The target here is a putative transcriptional regulator from Streptococcus merionis.

The target sequence, possibly one domain of the full protein: MKKENLTTFIASRIRTLRKEKRYSQEKLAVDSGLDPRYVNKFENGRYNARLETIDKLLETLETSYSEFFQFDLQINQRELNQLLQILSEMPEEEQHEKLKAILTLLKS

The starting nanobody, numbered like the target straight along the chain: QVQLVESGGGSVQAGGSLRLSCAASGSISSFRRIGWYRQAPGKQRELVAAIFSDGTTGYADFVKGRFTISRDNAKNTVYLQMNSLKPEDTAVYYCKASRLSPDDFREYVRYWGQGTQVTVSS

Backbone model:
């Protein structure tokens, strides 16, 4: 029975990203310069990983912190990420105007 | 922006050695992982070796024991020493450096070299 905590969350995210990028547990570990069994033990709750080790795994998977910790916003995540990217590049005053317009549209 | 330039490729007889160099136009100390990849005709690009800023290294199963990755931060250069070369090692070899964006850690920035050909004859 898995506990719901930060370690369990991180292990689950690592497993998901690893499978998406078609890494085996052993290949990800070796490519990250870790013991070949490290990822298996970590994903199965056998370790409290150091942040430096998590960084190596994320660098091997080429996954940013925002992508790793970003919660699923239940509807089309790709388009939402594109929207957030566009908004983040605007001056703050324009962001407020655009967000207000979007909220008005969605509430109608 | 960082440019990566590989050198040291060429033709060699089986059993021979080559040393590949990857020179960066900027400081490599800002990249936590630098790697060598290869691509043979008709195959997918695959990791050969990686080195982290703390000196930790990782090697693909097919090259472990024959190749050694190293870095010289003062020269902004990463090396791949390839010994006991086999015809199966024939490929274009690429250097790759990547890091999180230094401003906000939101995006992964990746830099690839243009590649250097390694050809190993029987």
């Amino acid at each position: 029975m898995k506990k719901e905590n930060l370690t369990t969350f991180i292990a689950s995210r690592i497993r998901t990203l690893r499978k998406e990028k078609r890494y085996s547990q052993e290949k990800l570990a070796v490519d990250s310069g870790l013991d070949p069994r490290y990822v298996n033990k970590f994903e199965n709750g056998r370790y409290n990983a150091r942040l430096e080790t998590i960084d190596k795994l994320l660098e091997t998977l080429e996954t940013s912190y925002s992508e790793f910790f970003q919660f699923d916003l239940q509807i089309n995540q790709r388009e939402l990420n594109q929207l957030l990217q566009i908004l983040s590049e605007m001056p703050e005053e324009e962001q407020h105007e655009k967000l207000k317009a979007i909220l008005t549209l969605l509430k109608s | 922006q960082v440019q990566l330039v590989e050198s040291g490729g060429g033709s060699v007889q089986a059993g021979g050695s080559l040393r590949l160099s990857c020179a960066a136009s900027g400081s490599i100390s800002s990249f936590r992982r630098i790697g060598w990849y290869r691509q043979a005709p008709g195959k997918q690009r695959e990791l050969v070796a990686a080195i982290f800023s703390d000196g930790t290294t990782g090697y693909a199963d097919f090259v472990k024991g024959r190749f050694t990755i190293s870095r010289d931060n003062a020269k902004n250069t990463v090396y791949l020493q390839m010994n006991s070369l086999k015809p199966e090692d024939t490929a274009v070899y690429y250097c790759k450096a990547s890091r999180l964006s230094p401003d906000d850690f939101r995006e992964y920035v990746r830099y690839w070299g243009q590649g250097t050909q390694v050809t190993v004859s029987s």

Everything I'll say about structure, contacts and binding was computed by structure prediction; none of it was measured at the bench.

The first variant carried F52V, in CDR2, the second of the nanobody's three binding loops. With the valine in place, the binder was predicted to bind the target less readily than the starting design, so phenylalanine stayed. The contacts couldn't tell us why, because neither version had a placement on the target that the model would commit to. What we can say is that valine is smaller than phenylalanine and has no aromatic ring, so it has less surface to offer any partner.

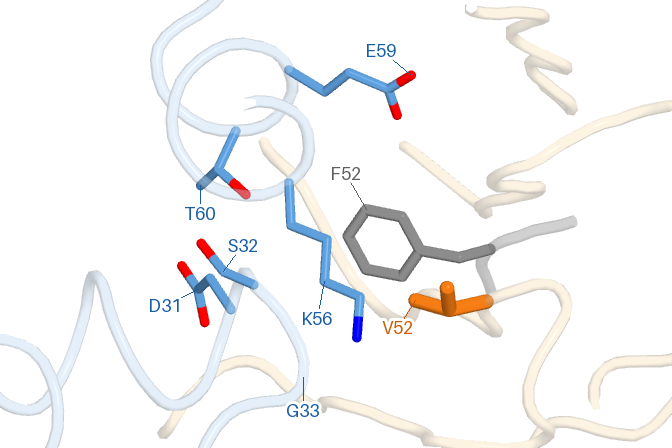
Close-up of F52V, with the old side chain in gray, the new one in orange and target residues D31, S32, G33, K56, E59 and T60 in blue. In every panel, a dashed line is a polar contact in that particular model; only those that persist from model to model count as bonds in the text.

Next came S98L, in CDR3, the third binding loop. The S98L variant's affinity for the target was estimated to be higher than that of the starting design, and the leucine was carried forward. Serine at this position had no trustworthy contacts. With leucine, the model settled on a placement, and L98 lay against E59 on one of the target's helices. Leucine is larger and far more hydrophobic than serine, so it probably gained by burying itself against the nonpolar part of that glutamate's side chain.

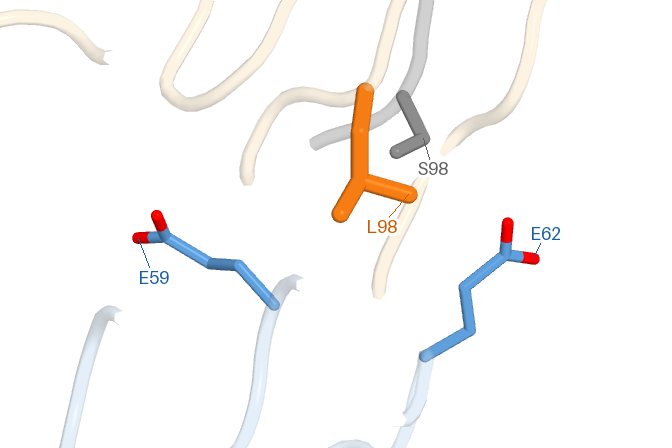
Close-up of S98L, with target residues E59 and E62.

The same position changed again, this time by L98V. The interface after this substitution was judged plausibly much less stable, and leucine was kept. The contact with E59 disappeared, along with any confident placement of the binder. Valine is hydrophobic too, so greasiness alone doesn't seem to be enough here. The likely difference is size: valine is one carbon shorter and may not fill the space that leucine did.

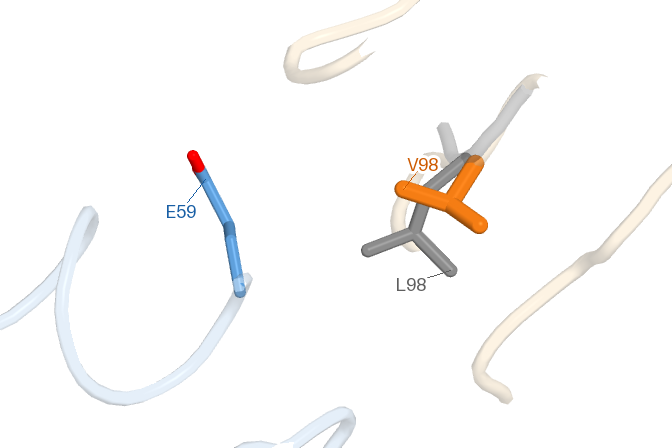
Close-up of L98V, the variant laid onto the earlier design's pose, with target residue E59.

Then F105I, further along CDR3. Per the model, this substitution probably did not alter affinity for the target, and the best design so far kept its phenylalanine. F105 had been packed against Y65, a target tyrosine; I105 made only slight contact with it. Isoleucine is still hydrophobic, which may be why the change was tolerated, but the result also suggests that this particular ring-to-ring contact wasn't carrying much of the predicted binding.

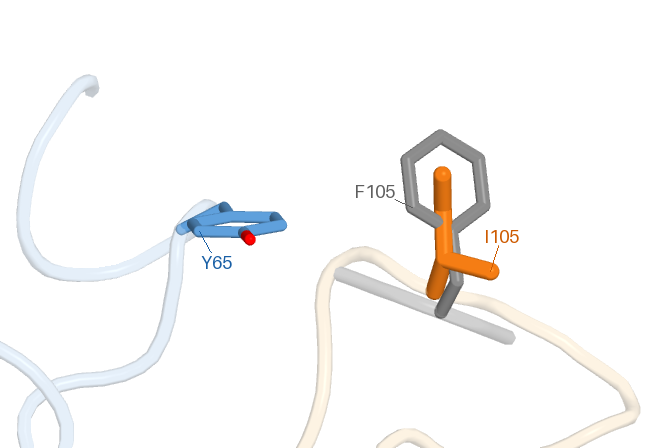
Close-up of F105I, with target residue Y65.

The next substitution was R32Y, in CDR1, the first binding loop. With tyrosine there, the binder was predicted to bind the target far less readily, and R32 stayed. In the best design so far, R32 formed salt bridges with two acidic target residues, D55 and E59, and also lay against E59. The variant had no reliable placement at all. Tyrosine is large enough to make contacts, but it carries no positive charge, and that is probably what two neighboring acids were missing.

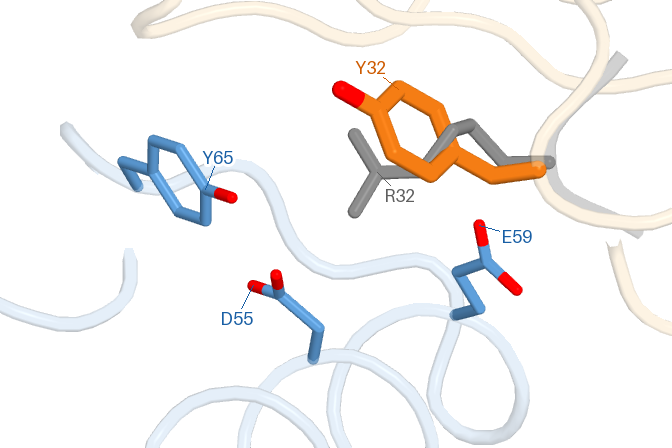
Close-up of R32Y, with target residues D55, E59 and Y65.

Back in CDR2, the next variant was T56N. Its affinity for the target was estimated to be far lower than that of the best design so far, so the threonine remained. T56 had nestled against G33 and K56 of the target, and with asparagine the model lost its confident placement. The two side chains are close in size, and both are polar. One difference is that threonine has a methyl group where asparagine has an amide, so a little hydrophobic contact may have been lost. That seems a small change for so large a drop, and the contacts don't fully account for it.

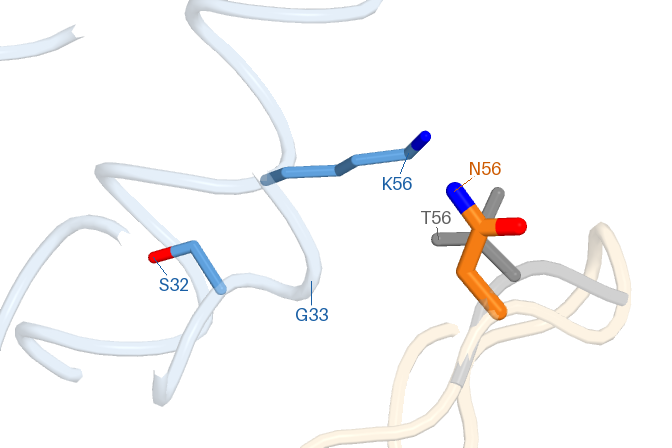
Close-up of T56N, with target residues S32, G33 and K56.

K96N followed, at the start of CDR3. The interface after this substitution was plausibly far less stable, and lysine was retained. K96 had made a salt bridge with E62, in a loop of the target. Asparagine is polar but neutral, and the variant had no dependable pose. The simplest reading is that the glutamate needed a positive charge facing it, and asparagine couldn't supply one.

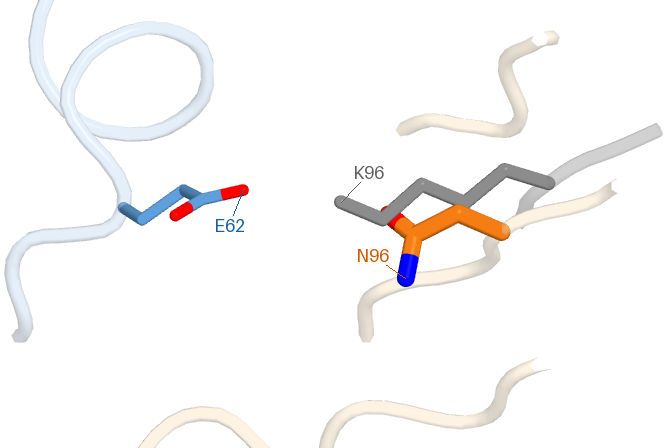
Close-up of K96N, with target residue E62.

Next, D54W in CDR2. Per the model, this substitution probably lowered affinity for the target, and by a wide margin; D54 was left in place. Here the charges ran the other way around: the binder's aspartate was the acid, and it formed a salt bridge with the target's K56. Tryptophan removed that negative charge and put a very bulky ring system in its place, and no confident pose survived. Either the lost charge or the added bulk could be to blame, and this one variant can't separate them.

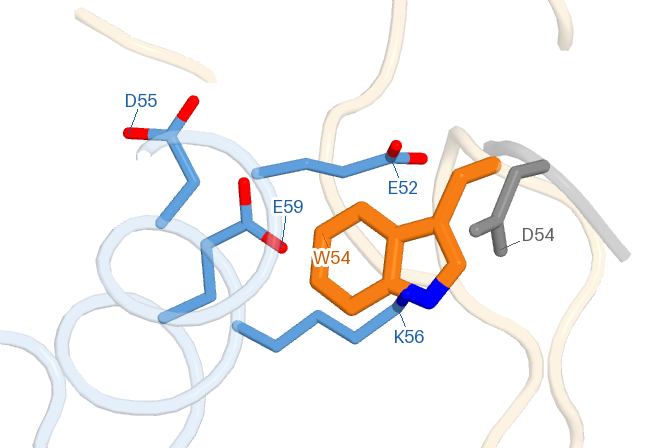
Close-up of D54W, the variant laid onto the earlier design's pose, with target residues E52, D55, K56 and E59.

Position 98 came up once more, with L98H. The histidine version was predicted to bind the target less readily than the best design so far, so leucine stayed. Once again the packing on E59 was gone, and with it a trustworthy placement. Histidine is not a small side chain, but it is much more polar than leucine. Taken with the serine and valine versions, this suggests that the spot beside E59 favors a side chain that is both hydrophobic and long enough.

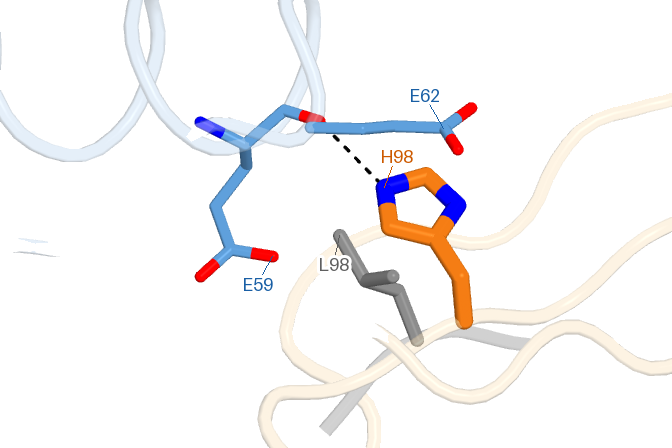
Close-up of L98H, with target residues E59 and E62.

Then Y59D, at the far end of CDR2. This variant's affinity for the target was estimated to be close to that of the best design so far, which went forward unchanged. On paper it's a drastic swap, a big aromatic ring for a small acid. But Y59 had only grazed V30 and D31 on the target, and D59 did the same. With so little contact to begin with, there was probably little to lose.

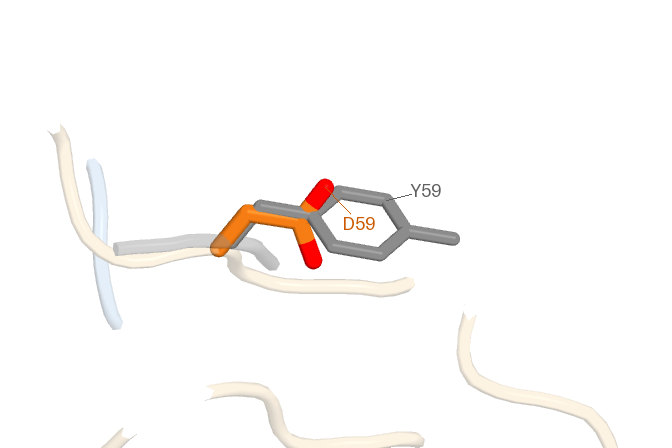
Close-up of Y59D, where no target residue is close enough to be drawn.

R32P returned to the CDR1 arginine. The interface after this substitution was plausibly less stable than before, and R32 was kept. Proline, like tyrosine, has no positive charge to pair with D55 and E59, and again the model gave no confident pose. Proline also stiffens the backbone, which may have added to the trouble, but the missing charge is the feature that both failed replacements share.

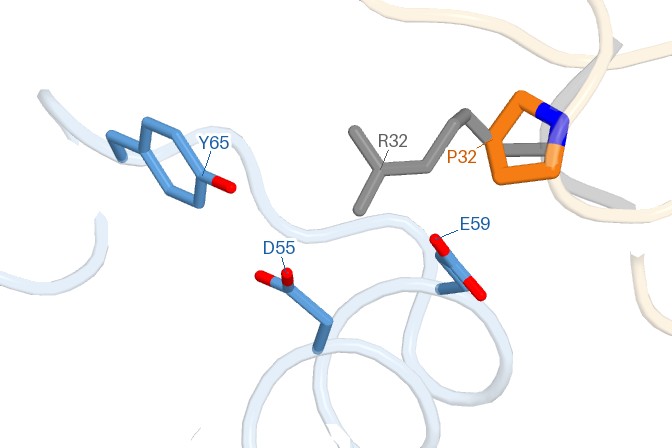
Close-up of R32P, with target residues D55, E59 and Y65.

Next was G58A, in CDR2. Per the model, this substitution probably boosted affinity for the target, and alanine was carried forward. G58 had only brushed V30, D31 and G33. A58 packed properly against D31, and elsewhere the binder's R33 picked up a hydrogen bond from its side chain to the backbone of D31. Alanine adds just one methyl group to glycine, so the gain plausibly comes from a little extra contact and a somewhat less flexible loop.

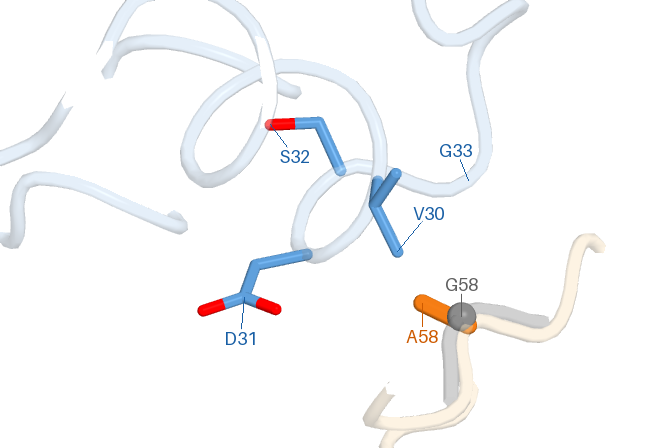
Close-up of G58A, with target residues V30, D31, S32 and G33.

L100F came next, in CDR3. The binder with phenylalanine was predicted to bind the target more readily, and this substitution, too, was carried forward. Both side chains packed on the target's Y65, so the contact partner hadn't changed. What had changed was the character of the contact: phenylalanine brings a flat aromatic ring, which generally suits a tyrosine. The backbone of R106 also gained a hydrogen bond to S66, which may have helped as well.

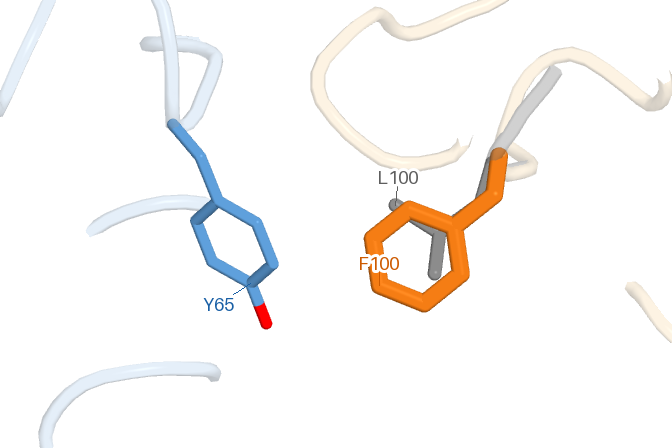
Close-up of L100F, with target residue Y65.

R110K sat at the far end of CDR3. Its affinity for the target was estimated to be close to that of the best design so far, and arginine stayed. R110 had held E62 in three ways: a salt bridge, a hydrogen bond to its backbone, and packing against it. K110 kept only the salt bridge. Since the prediction hardly moved, the positive charge was probably the part that mattered most.

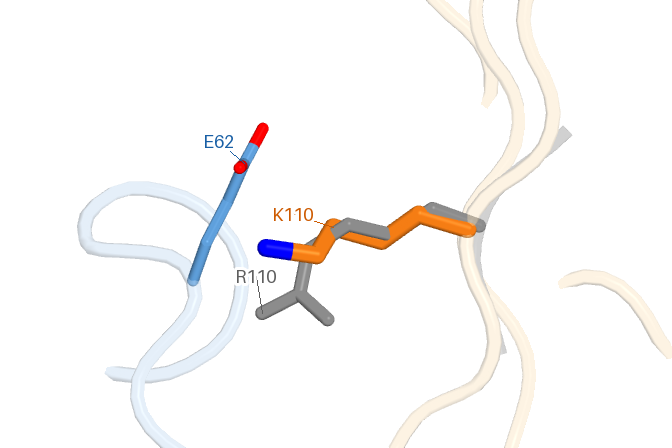
Close-up of R110K, with target residue E62.

F52Y went back to the position of the very first variant. The interface after this substitution was plausibly much less stable, so F52 stayed. That's awkward, because the contacts looked richer. F52 had packed on S32 and K56; Y52 kept both, added E59, and gained hydrogen bonds to T60 and to the backbone of D31. The contact list doesn't explain the drop. The only chemical difference is a polar hydroxyl group, and perhaps placing it there cost more than its new bonds returned.

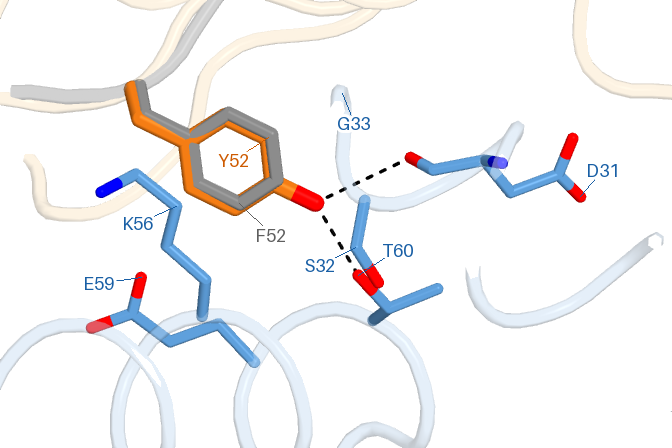
Close-up of F52Y, with target residues D31, S32, G33, K56, E59 and T60.

Then R106G, in CDR3. Per the model, this substitution probably lowered affinity for the target by a large amount, and R106 was kept. The backbone of R106 had been hydrogen-bonded to S64, Y65 and S66. With glycine, those bonds were gone, leaving light contact with S64 and Y65, and the neighboring F105 lost its packing on Y65. Glycine is the most flexible residue, so the loop may no longer have held the shape those backbone bonds required.

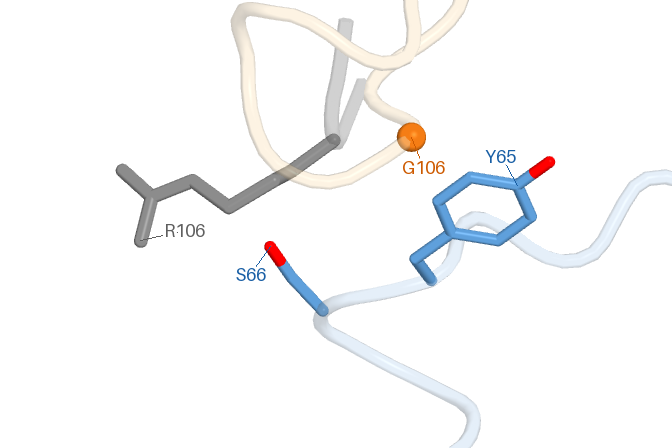
Close-up of R106G, with target residues Y65 and S66.

T56R put a long, charged side chain where asparagine had already been tried. The binder was now predicted to bind the target far less readily, and T56 stayed. Here, too, new contacts didn't help. R56 gained a salt bridge with E59, a hydrogen bond to the backbone of D31 and packing on S32, but the packing on G33 and K56 was lost. Around it, R33 gave up its hydrogen bond to D31 and its packing on E59 and T60 for hydrogen bonds to the backbones of those last two, and R32 gained one to the backbone of D55. Arginine's bulk probably forced that reshuffling, though the contacts alone don't show why it scored so poorly.

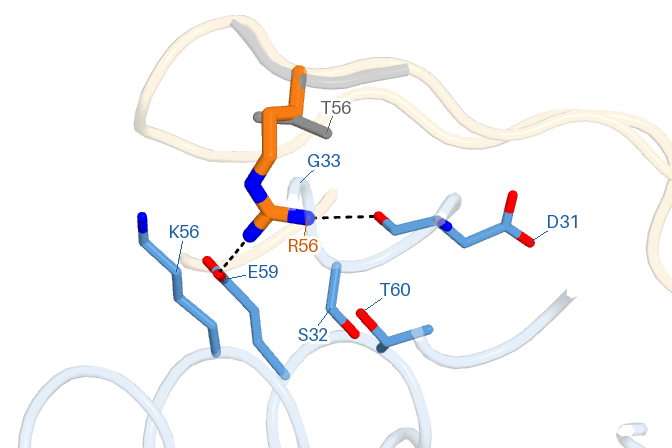
Close-up of T56R, the old binder laid onto the new pose, with target residues D31, S32, G33, K56, E59 and T60.

Right next door was T57H. This variant's affinity for the target was estimated to be close to that of the best design so far, and the threonine was left alone. T57 had hardly met the target, with only a light touch on G33, and H57 did no more. A larger, ring-shaped side chain was apparently accommodated, probably because the position sits at the margin of the interface.

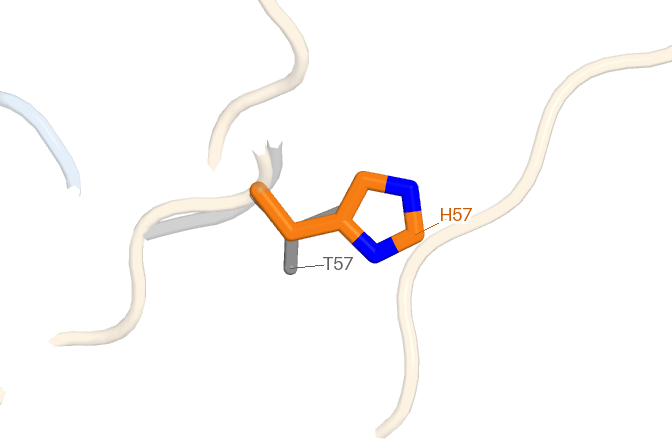
Close-up of T57H, where no target residue is close enough to be drawn.

R33K, in CDR1, was the last variant. The interface was plausibly as stable as before, and the best design so far kept its arginine. R33 had hydrogen-bonded to the backbone of D31 and packed on E59 and T60. K33 swapped all that for one hydrogen bond to the backbone of E59. Both side chains are long and positively charged, which likely explains why the exchange made so little difference near these acids.

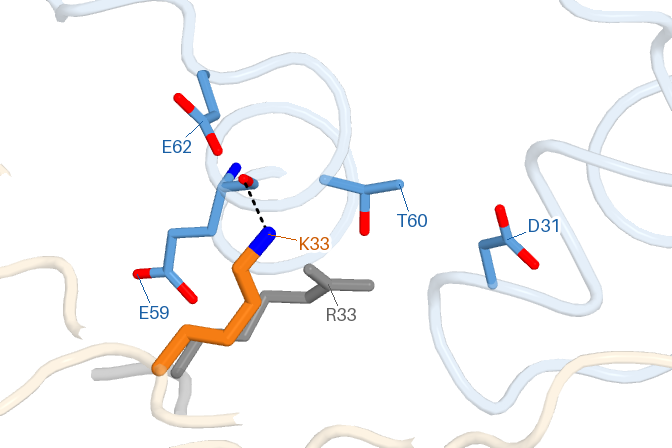
Close-up of R33K, with target residues D31, E59, T60 and E62.

So the overall best was the starting nanobody with S98L + G58A + L100F. It was predicted to bind far better than the start, through an interface the model held with moderate confidence.

The final sequence: QVQLVESGGGSVQAGGSLRLSCAASGSISSFRRIGWYRQAPGKQRELVAAIFSDGTTAYADFVKGRFTISRDNAKNTVYLQMNSLKPEDTAVYYCKALRFSPDDFREYVRYWGQGTQVTVSS

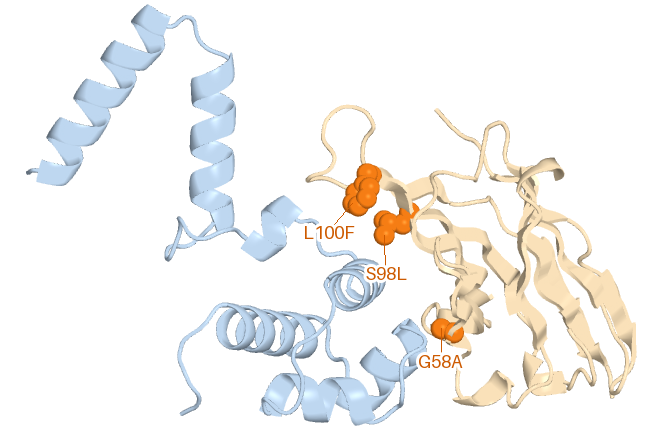
The whole final complex, with the target in pale blue, the binder in pale orange, and the side chains that differ from the start as orange spheres.

What does this target want from a binder? Above all, the predictions favor matched charges. The target presents acids at D55, E59 and E62, and they call for positive side chains: arginine at 32, lysine at 96, and either arginine or lysine at 110. Position 33 also did equally well with either one. The target's K56 wants the reverse, and aspartate at 54 provided it.

Between those charges, the predictions favor well-fitted hydrophobic contacts. Position 98 wants leucine against E59; serine, valine and histidine all did worse. Position 100 favors phenylalanine over leucine against Y65, while 105 accepted phenylalanine or isoleucine. Position 52 favors phenylalanine over valine or tyrosine, though valine was tried only in the starting design. In CDR2, threonine suits 56, and alanine at 58 improved on glycine.

As for what to avoid, the predictions speak against neutral side chains at 32 and 96, glycine at 106, where the backbone makes the bonds, and a large or charged newcomer at 56. Positions 57 and 59, at the edge, tolerated their changes and seem to offer little either way. The last caution comes from F52Y and T56R: both gained hydrogen bonds, and both were predicted to be far worse. Adding contacts is no guarantee of a better binder if the fit around them suffers.